Interviewer: The target is the addiction module toxin RelE from the Patescibacteria group: MQVIITPRVLKQYNRLPKTEQVKIKKKLLMLEQYPQEGKKLSGEYSELHSLKAWPYRIIYFIDNRQRKVYIVTISHRQGVYK

The starting antibody Fv, numbered sequentially along each chain, is: VH: QVQLQESGPGLVKPSETLSLTCTVSGFLNDFNQYHWVRQAPGKGLEWLGVIDAEGNAYYNTPFTSRLTISVDTSKNQFSLKLSSVTAADTAVYYCARAVFLSIRHWGQGTLVTVSS VL: EIVLTQSPDFQSVTPKEKVTITCRASQSGDAPFHWYQQKPDQSPKLLIKHTDTLHSGIPSRFSGSGSGTDFTLTINSLEAEDAATYYCQQANVISSTFGQGTKLEIK

Modelled complex:
Amino acid sequence: MQVIITPRVLKQYNRLPKTEQVKIKKKLLMLEQYPQEGKKLSGEYSELHSLKAWPYRIIYFIDNRQRKVYIVTISHRQGVYK
Amino acid sequence: QVQLQESGPGLVKPSETLSLTCTVSGFLNDFNQYHWVRQAPGKGLEWLGVIDAEGNAYYNTPFTSRLTISVDTSKNQFSLKLSSVTAADTAVYYCARAVFLSIRHWGQGTLVTVSS
Amino acid sequence: EIVLTQSPDFQSVTPKEKVTITCRASQSGDAPFHWYQQKPDQSPKLLIKHTDTLHSGIPSRFSGSGSGTDFTLTINSLEAEDAATYYCQQANVISSTFGQGTKLEIK
């Protein structure tokens, strides 16, 4: 599947420390082959998935018709560095 | 159930600034996008702009010189300011909340009339 | 700058009939399409998200389809409560556009 990064998500990525960037990049590459690896969210967000990349998580949407994975945000988990 | 409520003056004089606030009953979330949409009487929906919980705002092209959208996450609010209004800006103004670009929750709308 | 053109602008329809509303984008924008319903004196309501996915709580008589520049909302076996104005929307992270609307009335 093709992973789609928005300008906003690219900005989030570029602000991360280098060690975190390497980890996030590996997770994004994994999503190209294994888009179902992340956990499906619940409730109103049930169409989204979350992939752990401590202390962050990658929130994404799978478009099976177009065979694309849209990265929604790289979210910092509560109680970790800013 | 997330609810949105628009607040602000219902009457604004020409050339002045229209100012509205949307209060969200829940936490402003970084998975969501927050929109302003308006509807002139008897007309269709017109998208004004969007803001995320980090404060990144994007505007419909005709409004880029007059429109400012802002967010206050500590108050669970986002706001609209439209400067130099004319009668053409008379409309019902909706605030709205999206999940991955589809708007899931709409406020009830507030009519703003631009008149002397 | 993408313009969304809906067809028809207005349609008077008989209950139980199938209704088709089209939305055409002026150019391919590689972004999801959504459909909204607005009843008189009410806020809009999401019907179809991501071209063809029915939103929670929406009756199964509504369906969506399309690709490229041509998108369709279908109402199978129209009901009186479906009298409303329908809007298509194309949205990405930084922009959004609505179609001009299609008003449905019941004969």

Designer: All the structures and binding effects here come from computation rather than measurement.

Interviewer: Does heavy-chain Arg104→Gln reduce the predicted affinity for the target?

Designer: No, it raises it in the prediction. Arg104, in CDR-H3, forms a salt bridge with target Glu47, whereas glutamine only grazes target Glu44. Elsewhere, heavy-chain Glu54 gains a salt bridge to target Arg15, and light-chain Asp52 stops resting against target Arg65. The local contacts don't explain the gain, which may be indirect. The swap is carried forward.

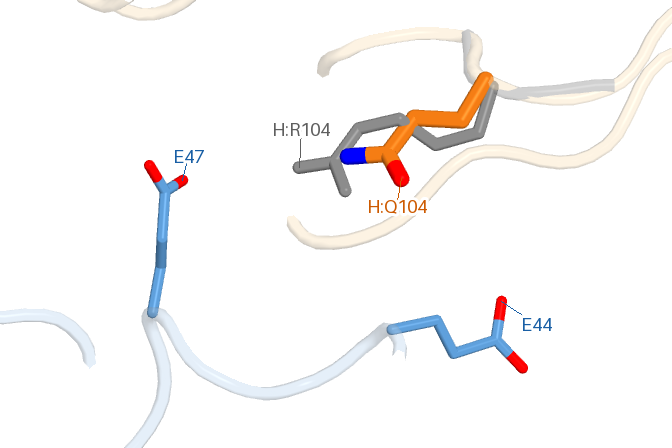
Heavy-chain Arg104→Gln, with the old side chain gray, the new one orange, and target Glu44 and Glu47 blue. These views use one predicted model apiece and draw its polar contacts as dashes; the description keeps to bonds found in a majority of the models.

Interviewer: Is heavy-chain Asn29→Val + Phe100→Met expected to give the target a stronger partner than the best design so far?

Designer: No, a weaker one is expected. Phe100, in CDR-H3, lies against target Leu48, Phe61, Tyr70 and Val72. Methionine keeps the first two and adds target Glu47, but loses Tyr70 and Val72. Position 29, in CDR-H1, only brushes target Tyr45 either way. An aromatic ring may cover this hydrophobic patch better, though the two swaps can't be separated.

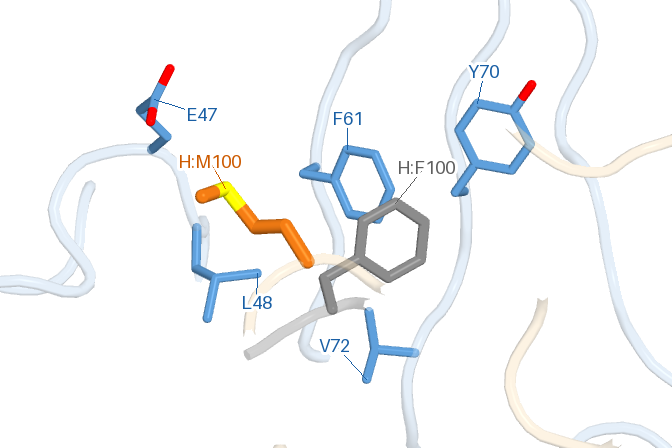
Heavy-chain Phe100→Met beside target Glu47, Leu48, Phe61, Tyr70 and Val72.

Interviewer: Good or bad for predicted binding: heavy-chain Val99→Tyr?

Designer: Very bad, as modelled. Val99, in CDR-H3, sits against target Tyr45. The candidate has no reliable predicted pose, so its new contacts are unknown. Plausibly, a site that suits a compact valine has no room for a tyrosine ring.

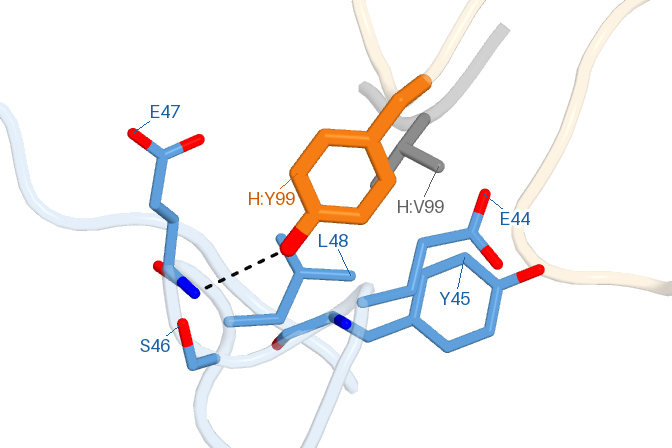
Heavy-chain Val99→Tyr with the target stretch from Glu44 to Leu48.

Interviewer: If heavy-chain Asp52→Gln + light-chain His50→Asn were built, would it beat the best design so far?

Designer: Probably not; it is predicted to fall far short. In CDR-H2, glutamine still touches target Arg8 but loses aspartate's salt bridge to it. In CDR-L2, asparagine keeps histidine's hydrogen bond to target Glu47 and its contact with target Phe61. Heavy-chain Glu54 also loses its bridge to target Arg15. Lost charge pairing is the likelier cause, although neither swap is tested alone.

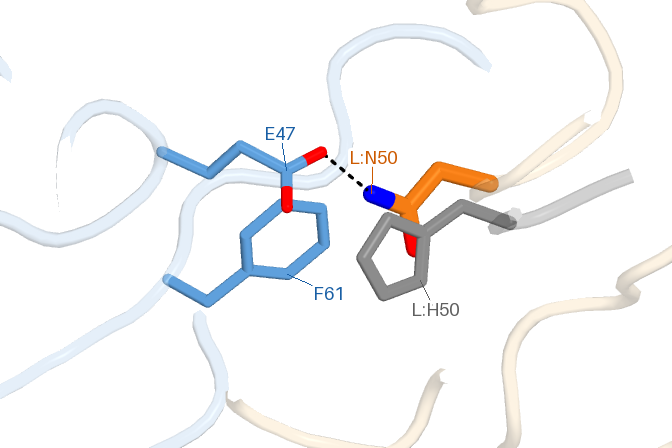
Light-chain His50→Asn beside target Glu47 and Phe61.

Interviewer: Which direction does the computed affinity move with light-chain Asp30→Tyr?

Designer: Nowhere much; the prediction stays put. Asp30, in CDR-L1, forms a salt bridge with target Lys68. Tyrosine instead lies along target Gln66, Lys68 and Tyr70, with a backbone hydrogen bond to Tyr70. The new contacts may just repay the lost charge pair, and aspartate stays.

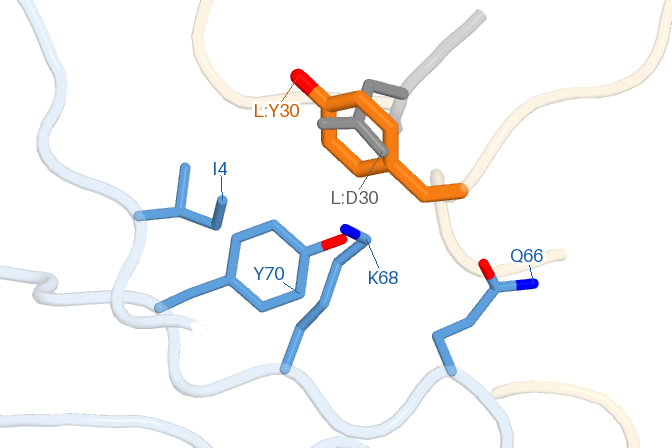
Light-chain Asp30→Tyr among target Ile4, Gln66, Lys68 and Tyr70.

Interviewer: How would you describe the impact of light-chain Asp30→Val on binding?

Designer: Negligible, by the prediction. Valine gives up the bridge to target Lys68 and scarcely reaches target Gln66. With so little replacing it, the bridge probably contributes little, as is common for charge pairs exposed to water. This swap isn't kept.

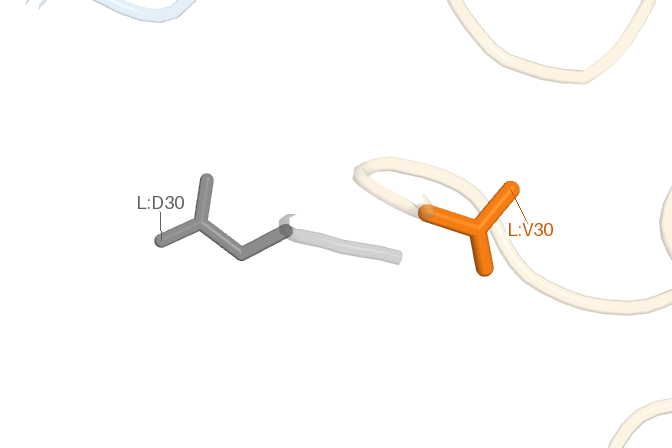
Light-chain Asp30→Val, with the old binder laid onto the new pose and no target residue close enough to draw.

Interviewer: Does heavy-chain Asn29→Ile reduce the modelled affinity?

Designer: Yes, the predicted drop is large. Asn29 makes only glancing contact with target Tyr45, and the isoleucine candidate can't be placed on the target with confidence. That slight contact doesn't explain such a loss. A branched hydrophobic side chain might disturb the shape of CDR-H1.

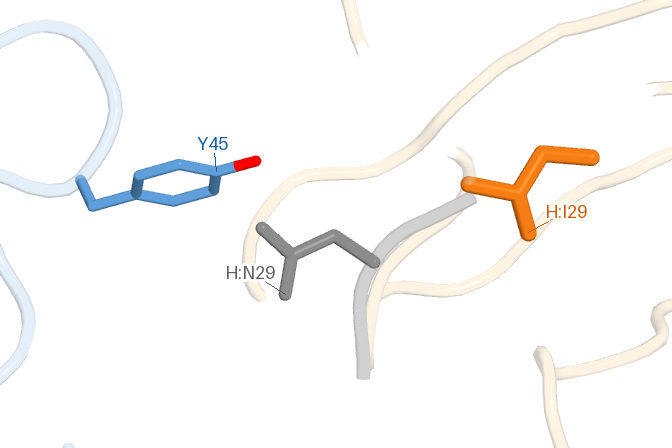
Heavy-chain Asn29→Ile near target Tyr45, with the variant laid onto the earlier design's pose.

Interviewer: Does heavy-chain Tyr58→Asp give the target a stronger predicted partner?

Designer: No, an equivalent one, as computed. Tyr58, in CDR-H2, has no lasting contact with the target, while aspartate forms a salt bridge with target Arg8. That arginine already pairs with heavy-chain Asp52, so another acid may add little. Tyrosine stays.

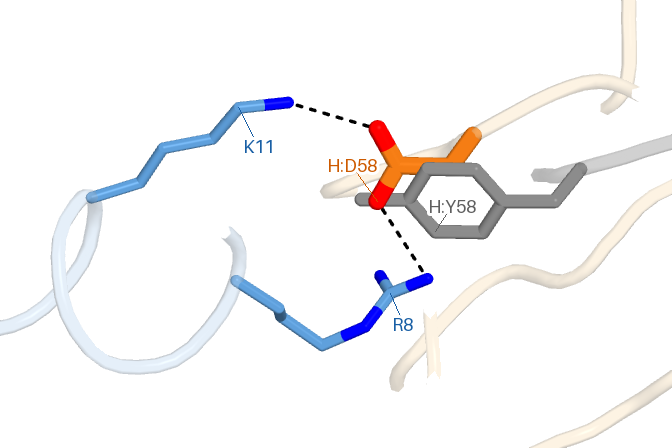
Heavy-chain Tyr58→Asp with target Arg8 and Lys11.

Interviewer: Is heavy-chain Glu54→Pro + His105→Lys good or bad for binding?

Designer: Bad, according to the prediction. In CDR-H2, Glu54's salt bridge to target Arg15 gives way to a proline contact with target Tyr81. In CDR-H3, lysine loses histidine's faint touch on target Glu44. Removing an acid beside the target's basic helix may be the cost, but either swap could contribute.

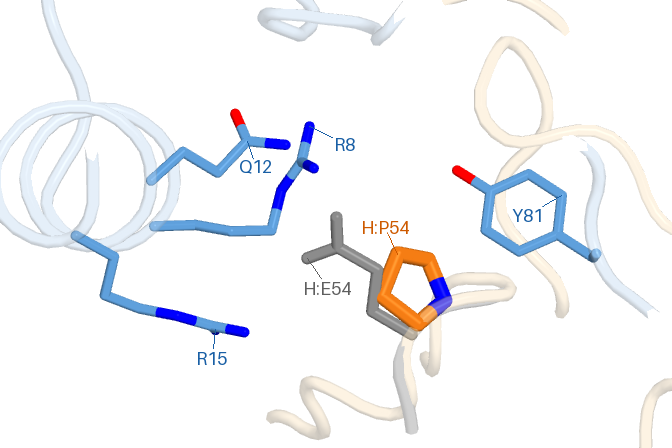
Heavy-chain Glu54→Pro with target Arg8, Gln12, Arg15 and Tyr81.

Interviewer: Would a candidate with heavy-chain Asn56→Asp + light-chain Asp30→Asn outdo the best design so far?

Designer: Probably not; it is expected to bind more weakly. Heavy-chain position 56, in CDR-H2, trades a hydrogen bond to target Lys11 for salt bridges to target Lys11 and Arg15. Light-chain position 30 trades its bridge to target Lys68 for a hydrogen bond and touches target Ile4. These contacts look reasonable and don't account for the decline.

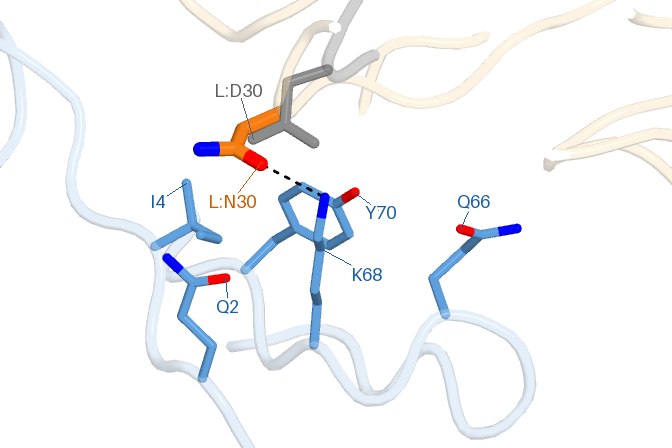
Light-chain Asp30→Asn among target Gln2, Ile4, Gln66, Lys68 and Tyr70.

Interviewer: Which way does the predicted affinity go with light-chain Pro32→His?

Designer: Upward, in the model. Pro32, in CDR-L1, makes no consistent contact with the target. Histidine settles against target Phe61 and Asp63 and hydrogen-bonds to Asp63. Its polar ring seems suited to a spot where an aromatic residue adjoins an acid. This candidate becomes the best design so far.

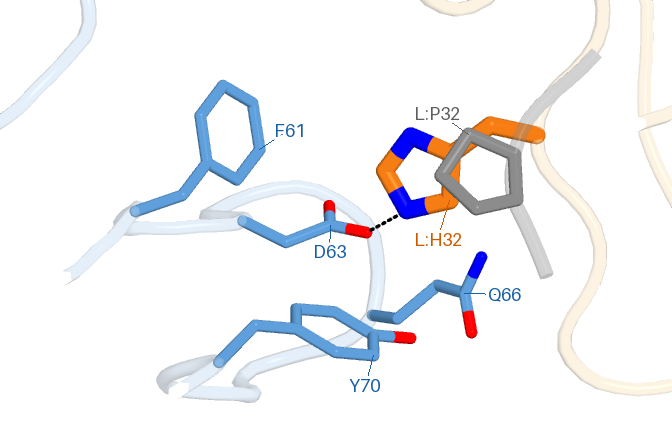
Light-chain Pro32→His with target Phe61, Asp63, Gln66 and Tyr70.

Interviewer: What impact is heavy-chain Phe27→Ile + His105→Gln expected to have on binding?

Designer: A negative one is predicted. Position 27, in CDR-H1, has no stable target contact with either residue, and position 105 still only skims target Glu44. Yet packing is lost elsewhere, including that of heavy-chain Asn32 against target Tyr45. Phe27 may support its loop from within, though the pair leaves the cause open.

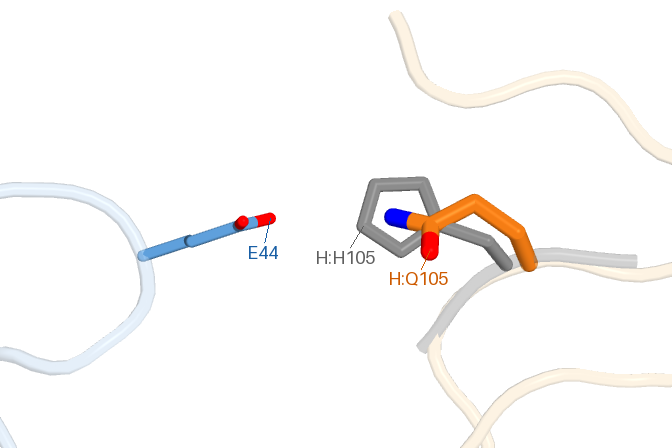
Heavy-chain His105→Gln near target Glu44.

Interviewer: Does heavy-chain Asn29→Phe + His105→Tyr lower the computed affinity?

Designer: Yes, it is predicted to fall. In the best design so far, Asn29 hydrogen-bonds to target Tyr45. Phenylalanine replaces that bond with packing against target Tyr45 and Tyr81, while Tyr105 gains a hydrogen bond to target Glu44. However, heavy-chain Asp30 and Glu54 lose their salt bridges to target Arg8 and Arg15, respectively. The added bulk may shift the heavy chain against that helix.

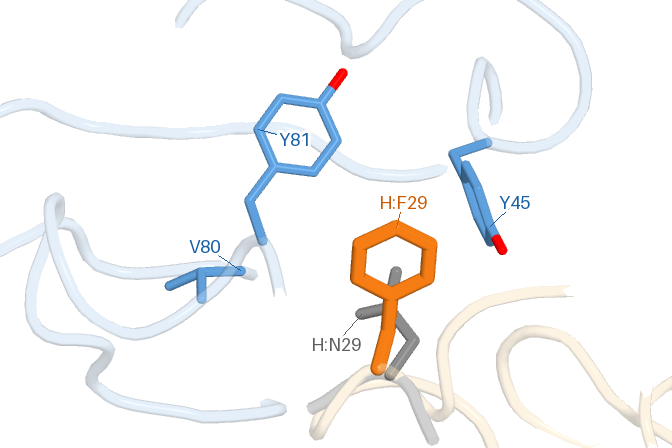
Heavy-chain Asn29→Phe beside target Tyr45, Val80 and Tyr81.

Interviewer: Does heavy-chain Glu54→Met make a stronger partner for the target?

Designer: No, a weaker one, as modelled. Here Glu54 forms salt bridges with target Arg8 and Arg15 and a hydrogen bond with target Gln12. Methionine leans on Arg8 and Gln12 but makes none of those polar bonds. As a lone swap, it suggests that this site needs charge or hydrogen bonding beyond simple contact.

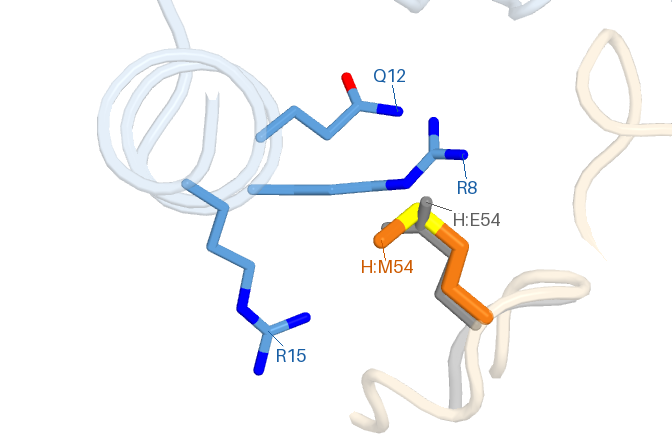
Heavy-chain Glu54→Met with target Arg8, Gln12 and Arg15.

Interviewer: Assuming heavy-chain Ala53→Val + Glu54→Asp were built, would it beat the best design so far?

Designer: Most likely, yes; it is predicted to bind better. Valine just reaches target Arg8, where alanine has no steady contact. Aspartate keeps the bridge to Arg8 and the hydrogen bond to target Gln12 but loses target Arg15, and heavy-chain Asp30 gains a hydrogen bond to target Ser75. The pair may seat CDR-H2 better while preserving its charge, though neither swap can be credited alone. Both are kept.

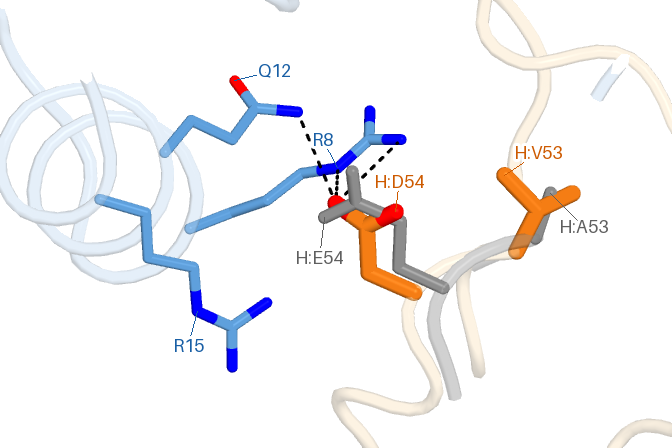
Heavy-chain Ala53→Val + Glu54→Asp with target Arg8, Gln12 and Arg15.

Interviewer: Which design is best overall?

Designer: The one combining heavy-chain Ala53→Val + Glu54→Asp + Arg104→Gln with light-chain Pro32→His. It has a confidently modelled interface and is predicted to bind far better than the start. Its sequence is: VH: QVQLQESGPGLVKPSETLSLTCTVSGFLNDFNQYHWVRQAPGKGLEWLGVIDVDGNAYYNTPFTSRLTISVDTSKNQFSLKLSSVTAADTAVYYCARAVFLSIQHWGQGTLVTVSS VL: EIVLTQSPDFQSVTPKEKVTITCRASQSGDAHFHWYQQKPDQSPKLLIKHTDTLHSGIPSRFSGSGSGTDFTLTINSLEAEDAATYYCQQANVISSTFGQGTKLEIK

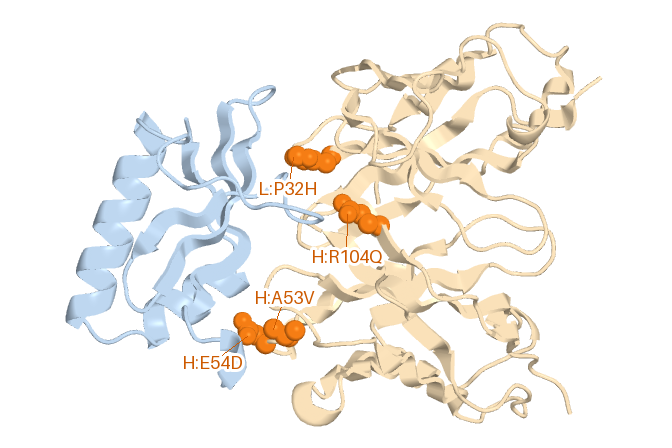
The whole final complex, with the target pale blue, the binder pale orange and side chains that differ from the start as orange spheres.

Interviewer: What does this target want from a binder?

Designer: The predictions favor a hydrophobic centre with matched polar groups around it. Heavy-chain Phe31 and a compact Val99 lie against target Tyr45, while aromatic heavy-chain Phe100 covers target Phe61 and Tyr70. Light-chain histidines 32 and 50 flank Phe61 and hydrogen-bond to target Asp63 and Glu47, respectively.

Around that centre, acids at heavy-chain positions 30, 52 and 54 meet target Arg8, and heavy-chain Asn29 and Asn32 hydrogen-bond to target Tyr45. Heavy-chain Arg97 and light-chain Lys49 pair with target Glu44 and Glu47, and light-chain Asp52 with target Arg65. Neutral glutamine is preferred to arginine at heavy-chain 104, while light-chain 30 tolerates tyrosine or valine.

In the heavy chain, the predictions argue against tyrosine at 99, hydrophobic residues at 29 and losing the acid at 54. Less certainly, since the evidence comes from paired swaps, they also disfavor replacing its Asp52 or Phe100. An extra salt bridge alone is no reason to expect tighter binding.